# Fitting a minibinder to a Bacteroidales four-helix bundle

The target is a four-helix bundle protein from Bacteroidales: MSTITNFEDLDIWKEARELCKDVRDLIYKNDQFSKDFALRDQLNRSVGSVMDNIAEGFGRGGNKEFMNFLSYSMGSCFEAKSQIYRAFDFQYITPTEKDSMIKKIEILSFKIVAFMKYLRSSNIRGPKYKTHNPDK

The starting design is a 73-residue minibinder: DDDDDDDDDSRFGLSPRIRRSFEKLLHNNPPPGSPEGMLKFLSFLSDFNIEEIKALIRIIDEMDDSDDDDDDD

The predicted pose of the binder on its target:
């Protein structure tokens, strides 16, 4: 009997969730940022998509499907990163805040890449010796 | 002293340790495509810094190349 776990248990989903919270904090910390509706909404949508695509990919139940949705999350990570640079250029966030957010996005994106490669290698059979004598 | 290559893990120390840990994970783990296998892999990753993640990616890529080498002509 196997137990189906929930997407809430996935550490990459938890990290995407924290990213969403941090973005919201950045936006509402600066009055001008919170009033730039176009950039604000784009950034919220991008980090929300990272989080939501992980959950949807898990829910579909197949490794191929999951990898497709993880690649969408990767695309959303790059969009969010680009939008953080824009927020910095508009002087909505400090250099320290920019660097911190970029680092979080990069760590998450590399974890997603590693996970996609792990899923792709799910047919790793392990080393098999063609003639296997006693393993002692 | 800021160029601490202390037999830097990105070349010698880090990769063997990560490889051993990853091989132990695979040995004791359900099939990689199972939900439990996914959770264990992501938990394994959770404390990794970027350099450790990059090393693991290279190890996984190397294992895929080994499987391809079984394609005997």
């Amino acid at each position: 009997m196997s137990t189906i776990t929930n997407f809430e248990d996935l550490d990459i989903w938890k990290e995407a969730r924290e990213l969403c919270k941090d973005v919201r904090d950045l936006i509402y910390k600066n009055d001008q940022f919170s009033k730039d509706f176009a950039l604000r909404d784009q950034l919220n949508r991008s980090v929300g998509s990272v989080m939501d695509n992980i959950a949807e990919g898990f829910g579909r139940g197949g490794n191929k499907e999951f990898m497709n949705f993880l690649s969408y999350s990767m695309g959303s990570c790059f969009e969010a990163k680009s939008q953080i640079y824009r927020a910095f250029d508009f002087q909505y966030i400090t250099p320290t805040e920019k660097d911190s957010m970029i680092k979080k996005i990069e760590i998450l994106s590399f974890k997603i890449v590693a996970f996609m490669k792990y899923l792709r290698s799910s047919n790793i059979r392990g080393p098999k010796y063609k003639t296997h004598n006693p393993d002692k | 002293d800021d160029d601490d290559d202390d037999d830097d893990d990105s070349r010698f120390g880090l990769s063997p340790r990560i490889r051993r840990s990853f091989e132990k994970l695979l040995h004791n783990n359900p099939p990689p495509g199972s939900p439990e296998g996914m959770l264990k892999f992501l938990s394994f990753l959770s404390d990794f810094n970027i350099e450790e993640i990059k090393a693991l990616i290279r190890i996984i890529d190397e294992m895929d190349d080994s499987d391809d080498d079984d394609d005997d002509d």

The binder's second helix sets Met38, Phe41 and Leu42 around the target's Phe115. Its third helix runs along the target from Ile107 to Tyr118, using Ile50, Ile53, Ile57 and Ile60, while Asp61 forms a salt bridge with the target's Lys117.

All structures and outcomes here are computed, not measured. Each mutant alters the binder and is compared with the baseline, the best design so far.

## The loop and second helix

The P32Q, M38K, D61S mutant is predicted to perform on par with the baseline. The pose shifts, and Ser61 gives up the salt bridge. Lys38 keeps methionine's packing and hydrogen-bonds to the target's Asn63, while Gln32 bonds to the backbone of the target's Ser122. These gains may offset the loss.

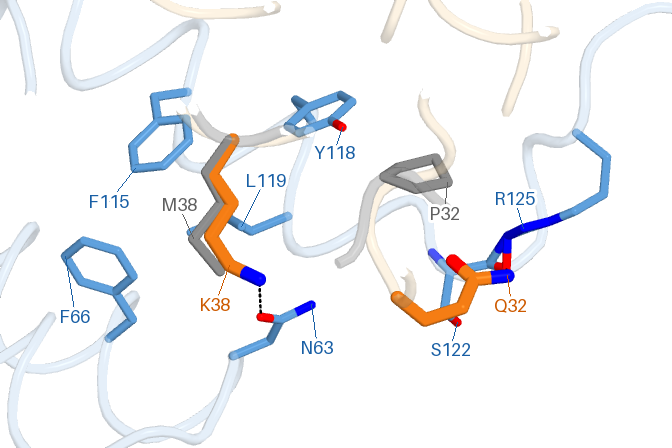
M38K and P32Q near the target's Asn63, Phe115 and Ser122, with old side chains gray, new ones orange and target residues blue. The close-ups each come from a single predicted structure, whose polar contacts are dashed; the discussion ignores those that don't recur across predictions.

With P35Y, L45W and I53W installed, the binder is expected to be far inferior. No reliable pose emerges. Leu45 and Ile53 both pack against the target's Lys111 in the baseline, so two tryptophans probably overcrowd that spot.

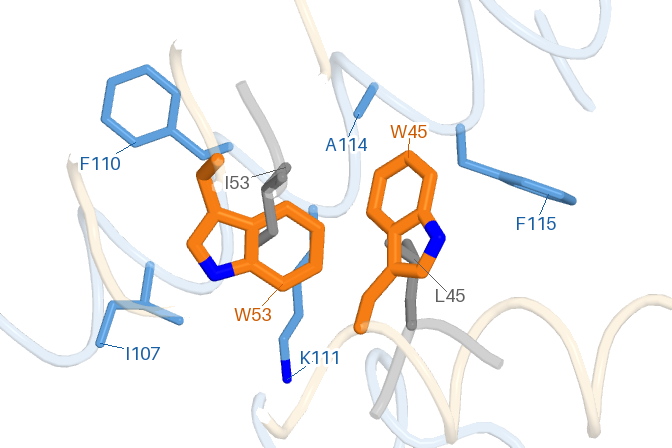
I53W and L45W beside the target's Phe110 and Lys111.

Grafting on G33Q, L42H and I53D greatly loosens the predicted grip. Again the complex cannot be placed with confidence. Leu42 normally nestles against the target's Leu10, Ile12 and Phe115, and Ile53 against its Phe110; such greasy surroundings would poorly repay stripping water from histidine or aspartate.

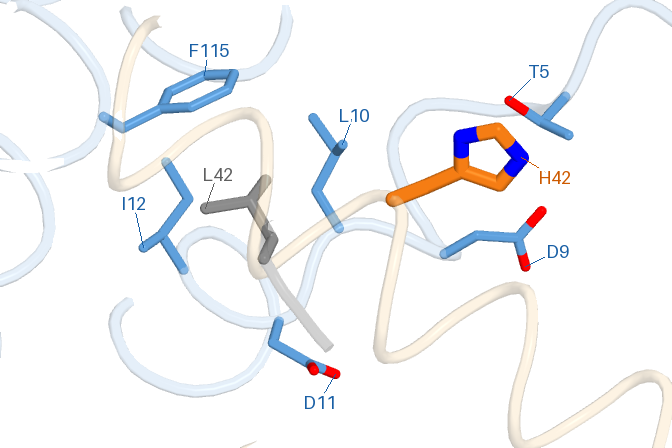
L42H, laid onto the baseline pose, near the target's Leu10, Ile12 and Phe115.

## The middle of the third helix and the second helix's tip

The P35N, L39H, I57L mutant performs worse in the prediction. Asn35 and His39 reach the target's Ile4, and Leu57 adds its Phe110. However, the binder's Ile60 leaves the target's Tyr118, and Asp61 stops packing on Lys117. The reshaped side chain at 57 may disturb these neighbors.

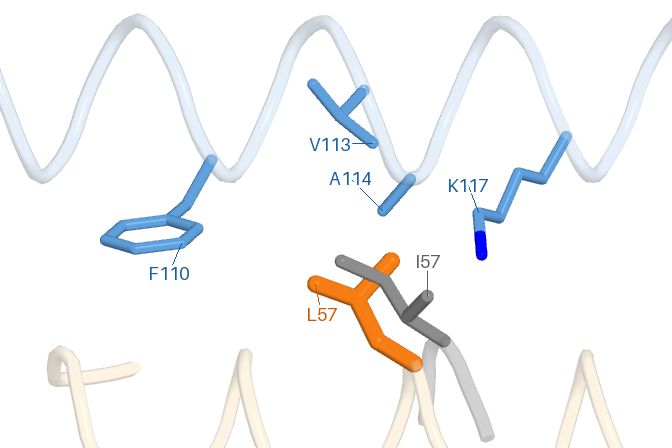
I57L among the target's Phe110, Val113, Ala114 and Lys117.

G33T, I50F and I57V give an inferior predicted binder. Thr33 and Phe50 pick up the target's Asn63 and Glu106 respectively, but the shorter Val57 loses its Val113. Ile60 again parts from the target's Tyr118, which the gains at the edges apparently cannot make up for.

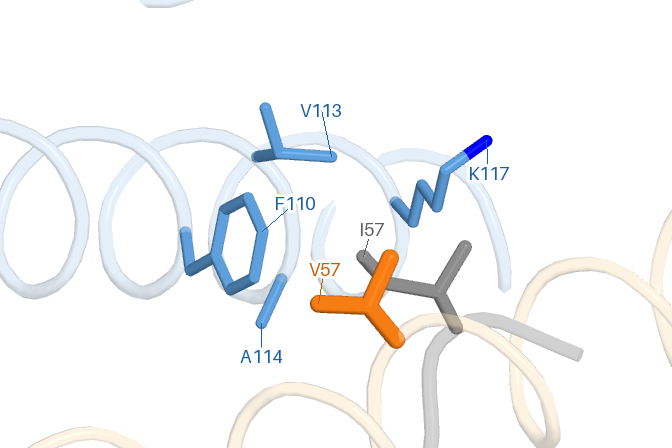
I57V beside the target's Val113, Ala114 and Lys117.

Adding L39I, I57V and I60V loosens the modelled grip. Ile39 gains the target's Thr5, and Val57 keeps isoleucine's partners this time. Val60, a carbon shorter than before, holds the target's Lys117 but misses Tyr118, making it the likelier culprit.

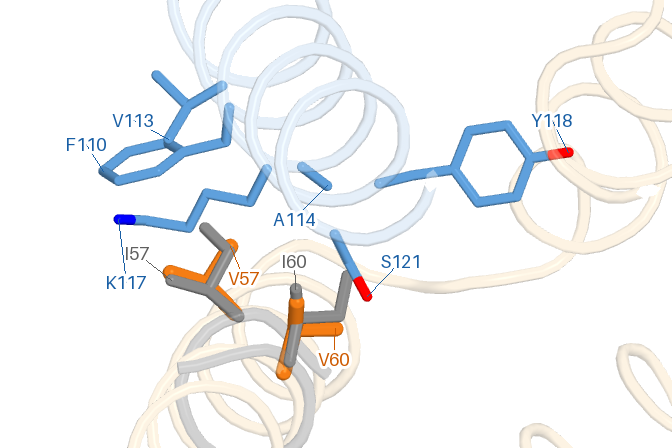
I57V and I60V facing the target's Ala114, Lys117 and Tyr118.

The P35Q, L39I, M63L mutant is predicted to match the baseline. Gln35 packs on the target's Thr5 and Phe58, Ile39 extends from its Asp9 to Thr5 and Leu10, and position 63 loses only a glancing contact. Extra packing at this edge seems to buy little.

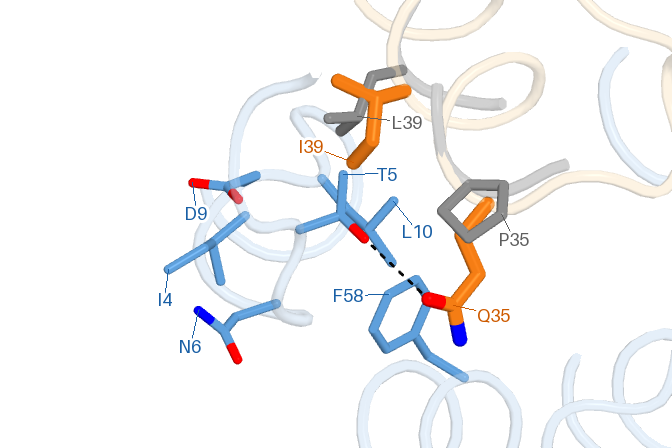
L39I and P35Q near the target's Thr5, Asp9, Leu10 and Phe58.

## Around the target's Lys117 to Arg125

With S43R, D64N and D67L, the binder is predicted to be superior. All three positions previously just grazed the target. Now Asn64 hydrogen-bonds to the backbone of its Lys117 and packs on Ser121, while Leu67 covers Ile124 and Arg125, plausibly suiting their hydrocarbon better than aspartate does. Arg43 makes a backbone hydrogen bond with the target's Asp11, though it sits near the like-charged Lys14. The credit cannot be divided, and all three enter the baseline.

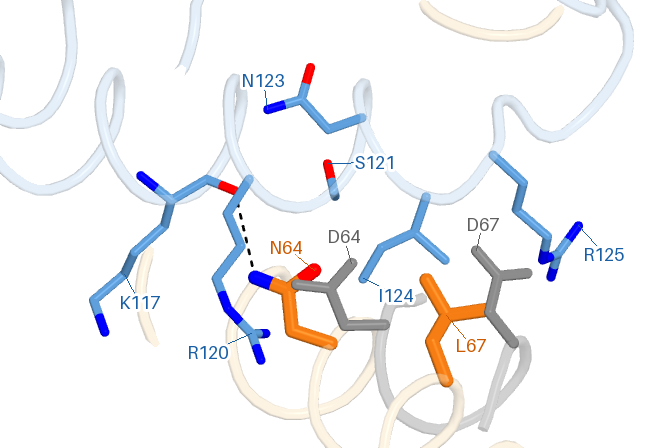
D67L and D64N against the target's Lys117, Ser121, Ile124 and Arg125.

Introducing F22H, I60V and D70E sharply weakens the computed grip. His22 and Val60 both lose the target's Tyr118, and position 70 stays out of contact. Withdrawing hydrophobic cover from that ring probably explains the drop.

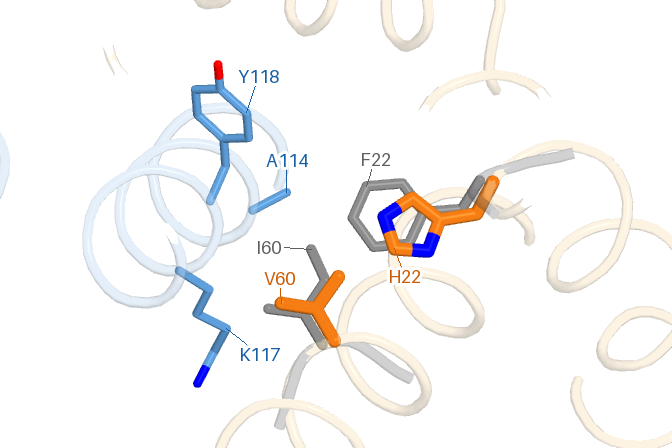
I60V and F22H near the target's Lys117 and Tyr118.

The E23R, L39I, I57V mutant performs about as well as the baseline in the model. Arg23 stays off the interface, Ile39 trades the target's Ile4 for Thr5, and Val57 loses its Val113. Meanwhile the binder's Arg43 gains a salt bridge with the target's Asp11. Valine at 57 therefore looks tolerable in some company.

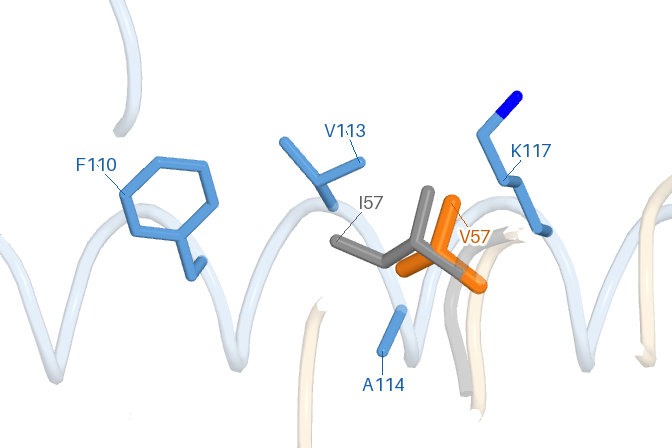
I57V near the target's Phe110, Val113 and Ala114.

## The face from Phe110 to Tyr118 and its borders

L45V, I53E and L67F make a much poorer predicted binder. Val45 loses the target's Ala114, Phe67 loses its Ile124, and Glu53 brings a charge against Ile107 and Phe110. The pose shifts, costing the binder Ile60's contact with Tyr118 and Asn64's hydrogen bond. A carboxylate seems ill suited here, even with the target's Lys111 alongside.

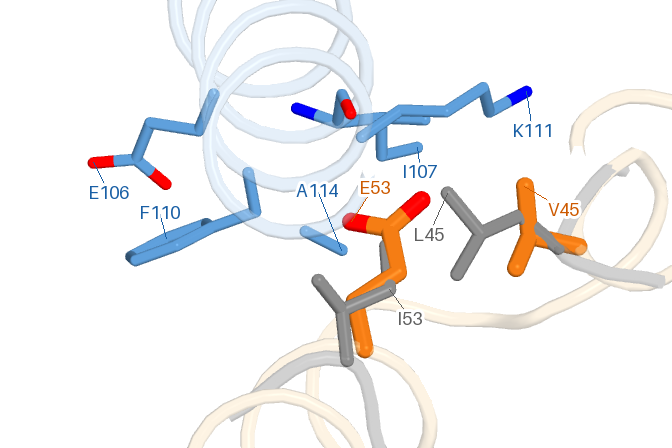
I53E and L45V beside the target's Ile107, Phe110, Lys111 and Ala114.

Grafting on P32V, L45M and F48L leaves the predicted grip about the same. Val32 and Met45 keep their predecessors' partners, and Leu48 still only brushes the target's Lys111. The binder's Phe22 slips off the target's Tyr118, suggesting that this particular contact is dispensable.

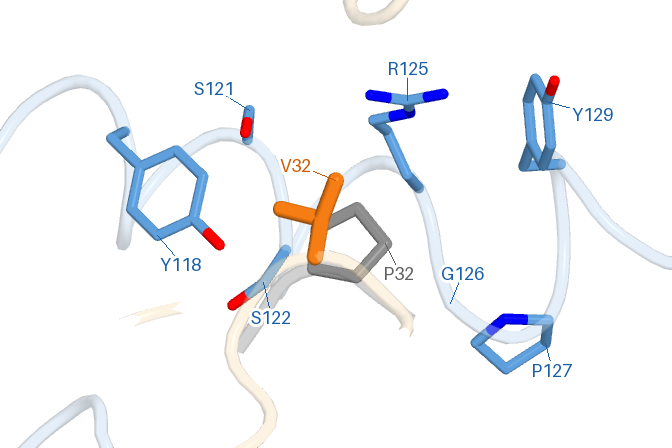
P32V beside the target's Tyr118 and Ser122.

The L42I, I53F, I57V mutant is predicted to perform far worse. It has no dependable pose to inspect. Since Val57 can be tolerated, suspicion falls on the altered branching at 42, facing the target's Ile12 and Phe115, or the extra bulk at 53.

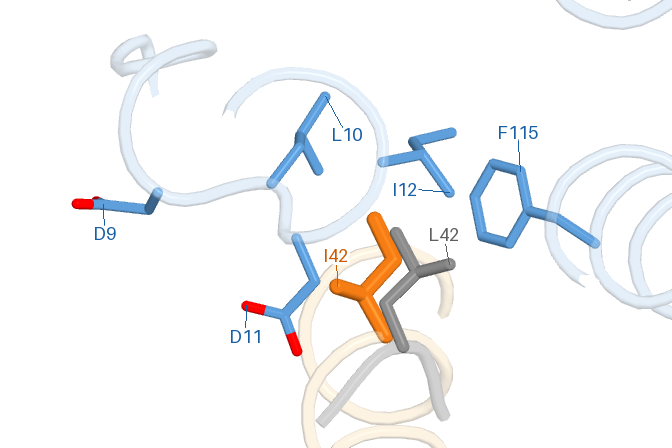
L42I among the target's Leu10, Ile12 and Phe115.

With N29I, R43N and M63F, the modelled binder is far inferior. Ile29 reaches the target's Tyr118 and Phe63 its Arg125, but Asn43 drops the hydrogen bond to Asp11. The binder's Phe22 and Ile60 also leave Tyr118, and its Leu45 leaves Ala114. The new contacts may displace more useful ones.

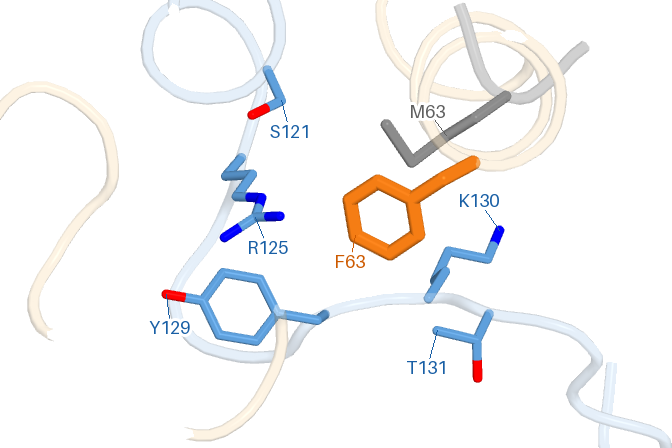
M63F near the target's Ser121, Arg125 and Tyr129.

Adding F41Y, L42F and D61Y severely loosens the expected grip. No credible pose remains. Positions 41 and 42 both face the target's Phe115, where an added hydroxyl and a larger ring may not fit. Tyr61 also cannot form the salt bridge with the target's Lys117.

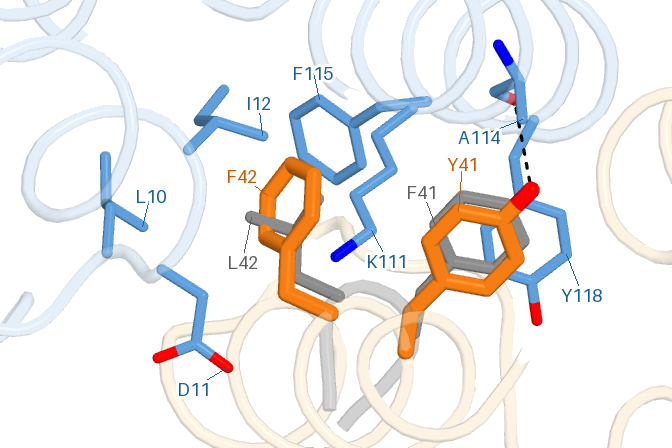
L42F and F41Y around the target's Ile12, Ala114 and Phe115.

## Tyr118 and its surroundings

The G13E, G37D, D71L mutant is predicted to outperform the baseline. Gly37 offered the target's Tyr118 only a backbone hydrogen bond, whereas Asp37 both bonds to it and packs against it. Leu71, replacing an unengaged aspartate, covers the target's Ile124 and Tyr129. Glu13 makes no lasting contact, and Ile50 loses the target's Ile107. Either Asp37 or Leu71 could plausibly drive the gain, and all three mutations are carried forward.

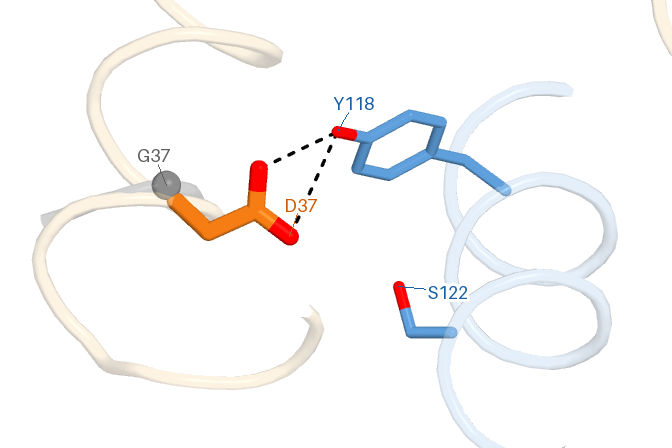
G37D beside the target's Tyr118 and Ser122.

P35M, E36P and F41Q yield a far inferior predicted binder. Its placement is unreliable. Gln41 removes the ring that lay on the target's Ala114, Phe115 and Tyr118, and moving the proline from 35 to 36 may also distort the second helix.

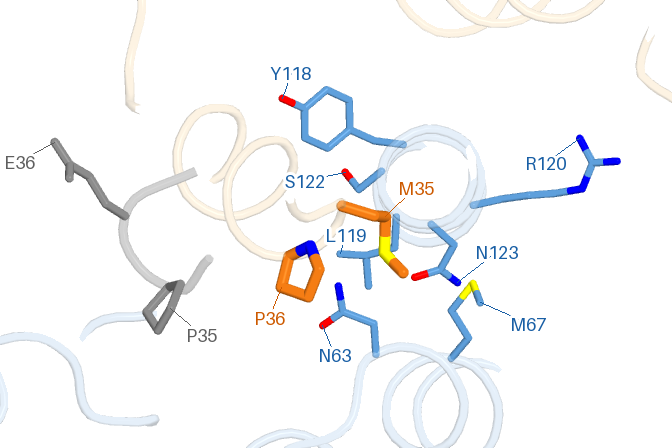
P35M and E36P, laid onto the baseline pose, with the target's Asn63, Leu119 and Ser122.

Grafting on I53F, K54N and I60F greatly weakens the predicted grip. Phe53 keeps isoleucine's partners and Phe60 adds the target's Ser121 and Ile124, while Asn54 nearly loses its Phe110. The pose shifts, and Asp37's hydrogen bond to the target's Tyr118 breaks. The larger rings may be levering the helix out of place.

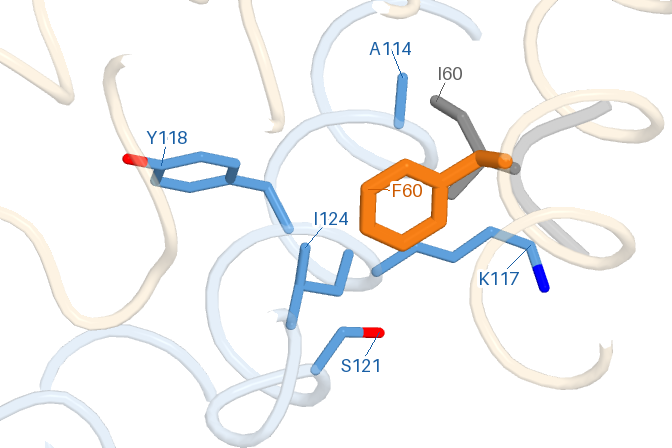
I60F against the target's Lys117, Tyr118, Ser121 and Ile124.

## The whole interface

The best design carries G13E, G37D, S43R, D64N, D67L and D71L: DDDDDDDDDSRFELSPRIRRSFEKLLHNNPPPGSPEDMLKFLRFLSDFNIEEIKALIRIIDEMNDSLDDDLDD

Its interface is confidently modelled, and it is predicted to bind better than the start.

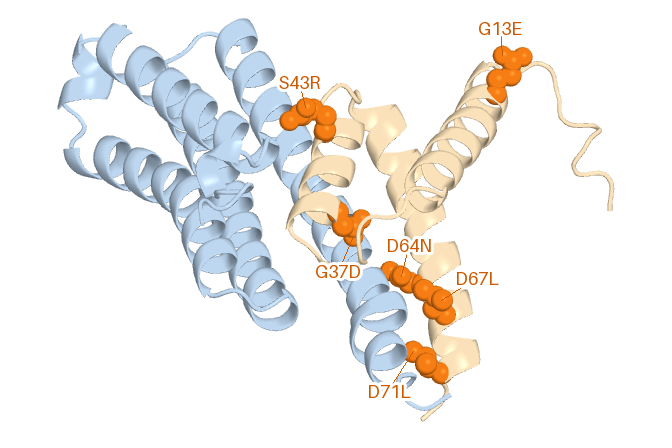
The final complex, with the target pale blue, the binder pale orange and the mutated side chains as orange spheres.

## What this target wants

The predictions favor a close-fitting hydrophobic core: the binder's Phe41 and Leu42 on the target's Phe115, Ile53 on its Phe110 and Lys111, and Ile60 on its Lys117 and Tyr118. Every mutant altering one of these positions scores lower, though always with other mutations present. Charge, polarity or extra bulk there is best avoided, as are isoleucine at 42 and valine at 60.

Around that core, they favor a hydrogen-bonding Asp37 at the target's Tyr118, Asn64 at its Lys117 backbone, and leucines at 67 and 71 over its Ile124, Arg125 and Tyr129. These arrive in groups, along with Arg43 and Glu13, so their individual worth is uncertain. Binder positions 32, 35 and 39 look more forgiving. Above all, the predictions favor extending the interface while keeping the core seated, since new contacts that cost Ile60 its hold on Tyr118 never pay off.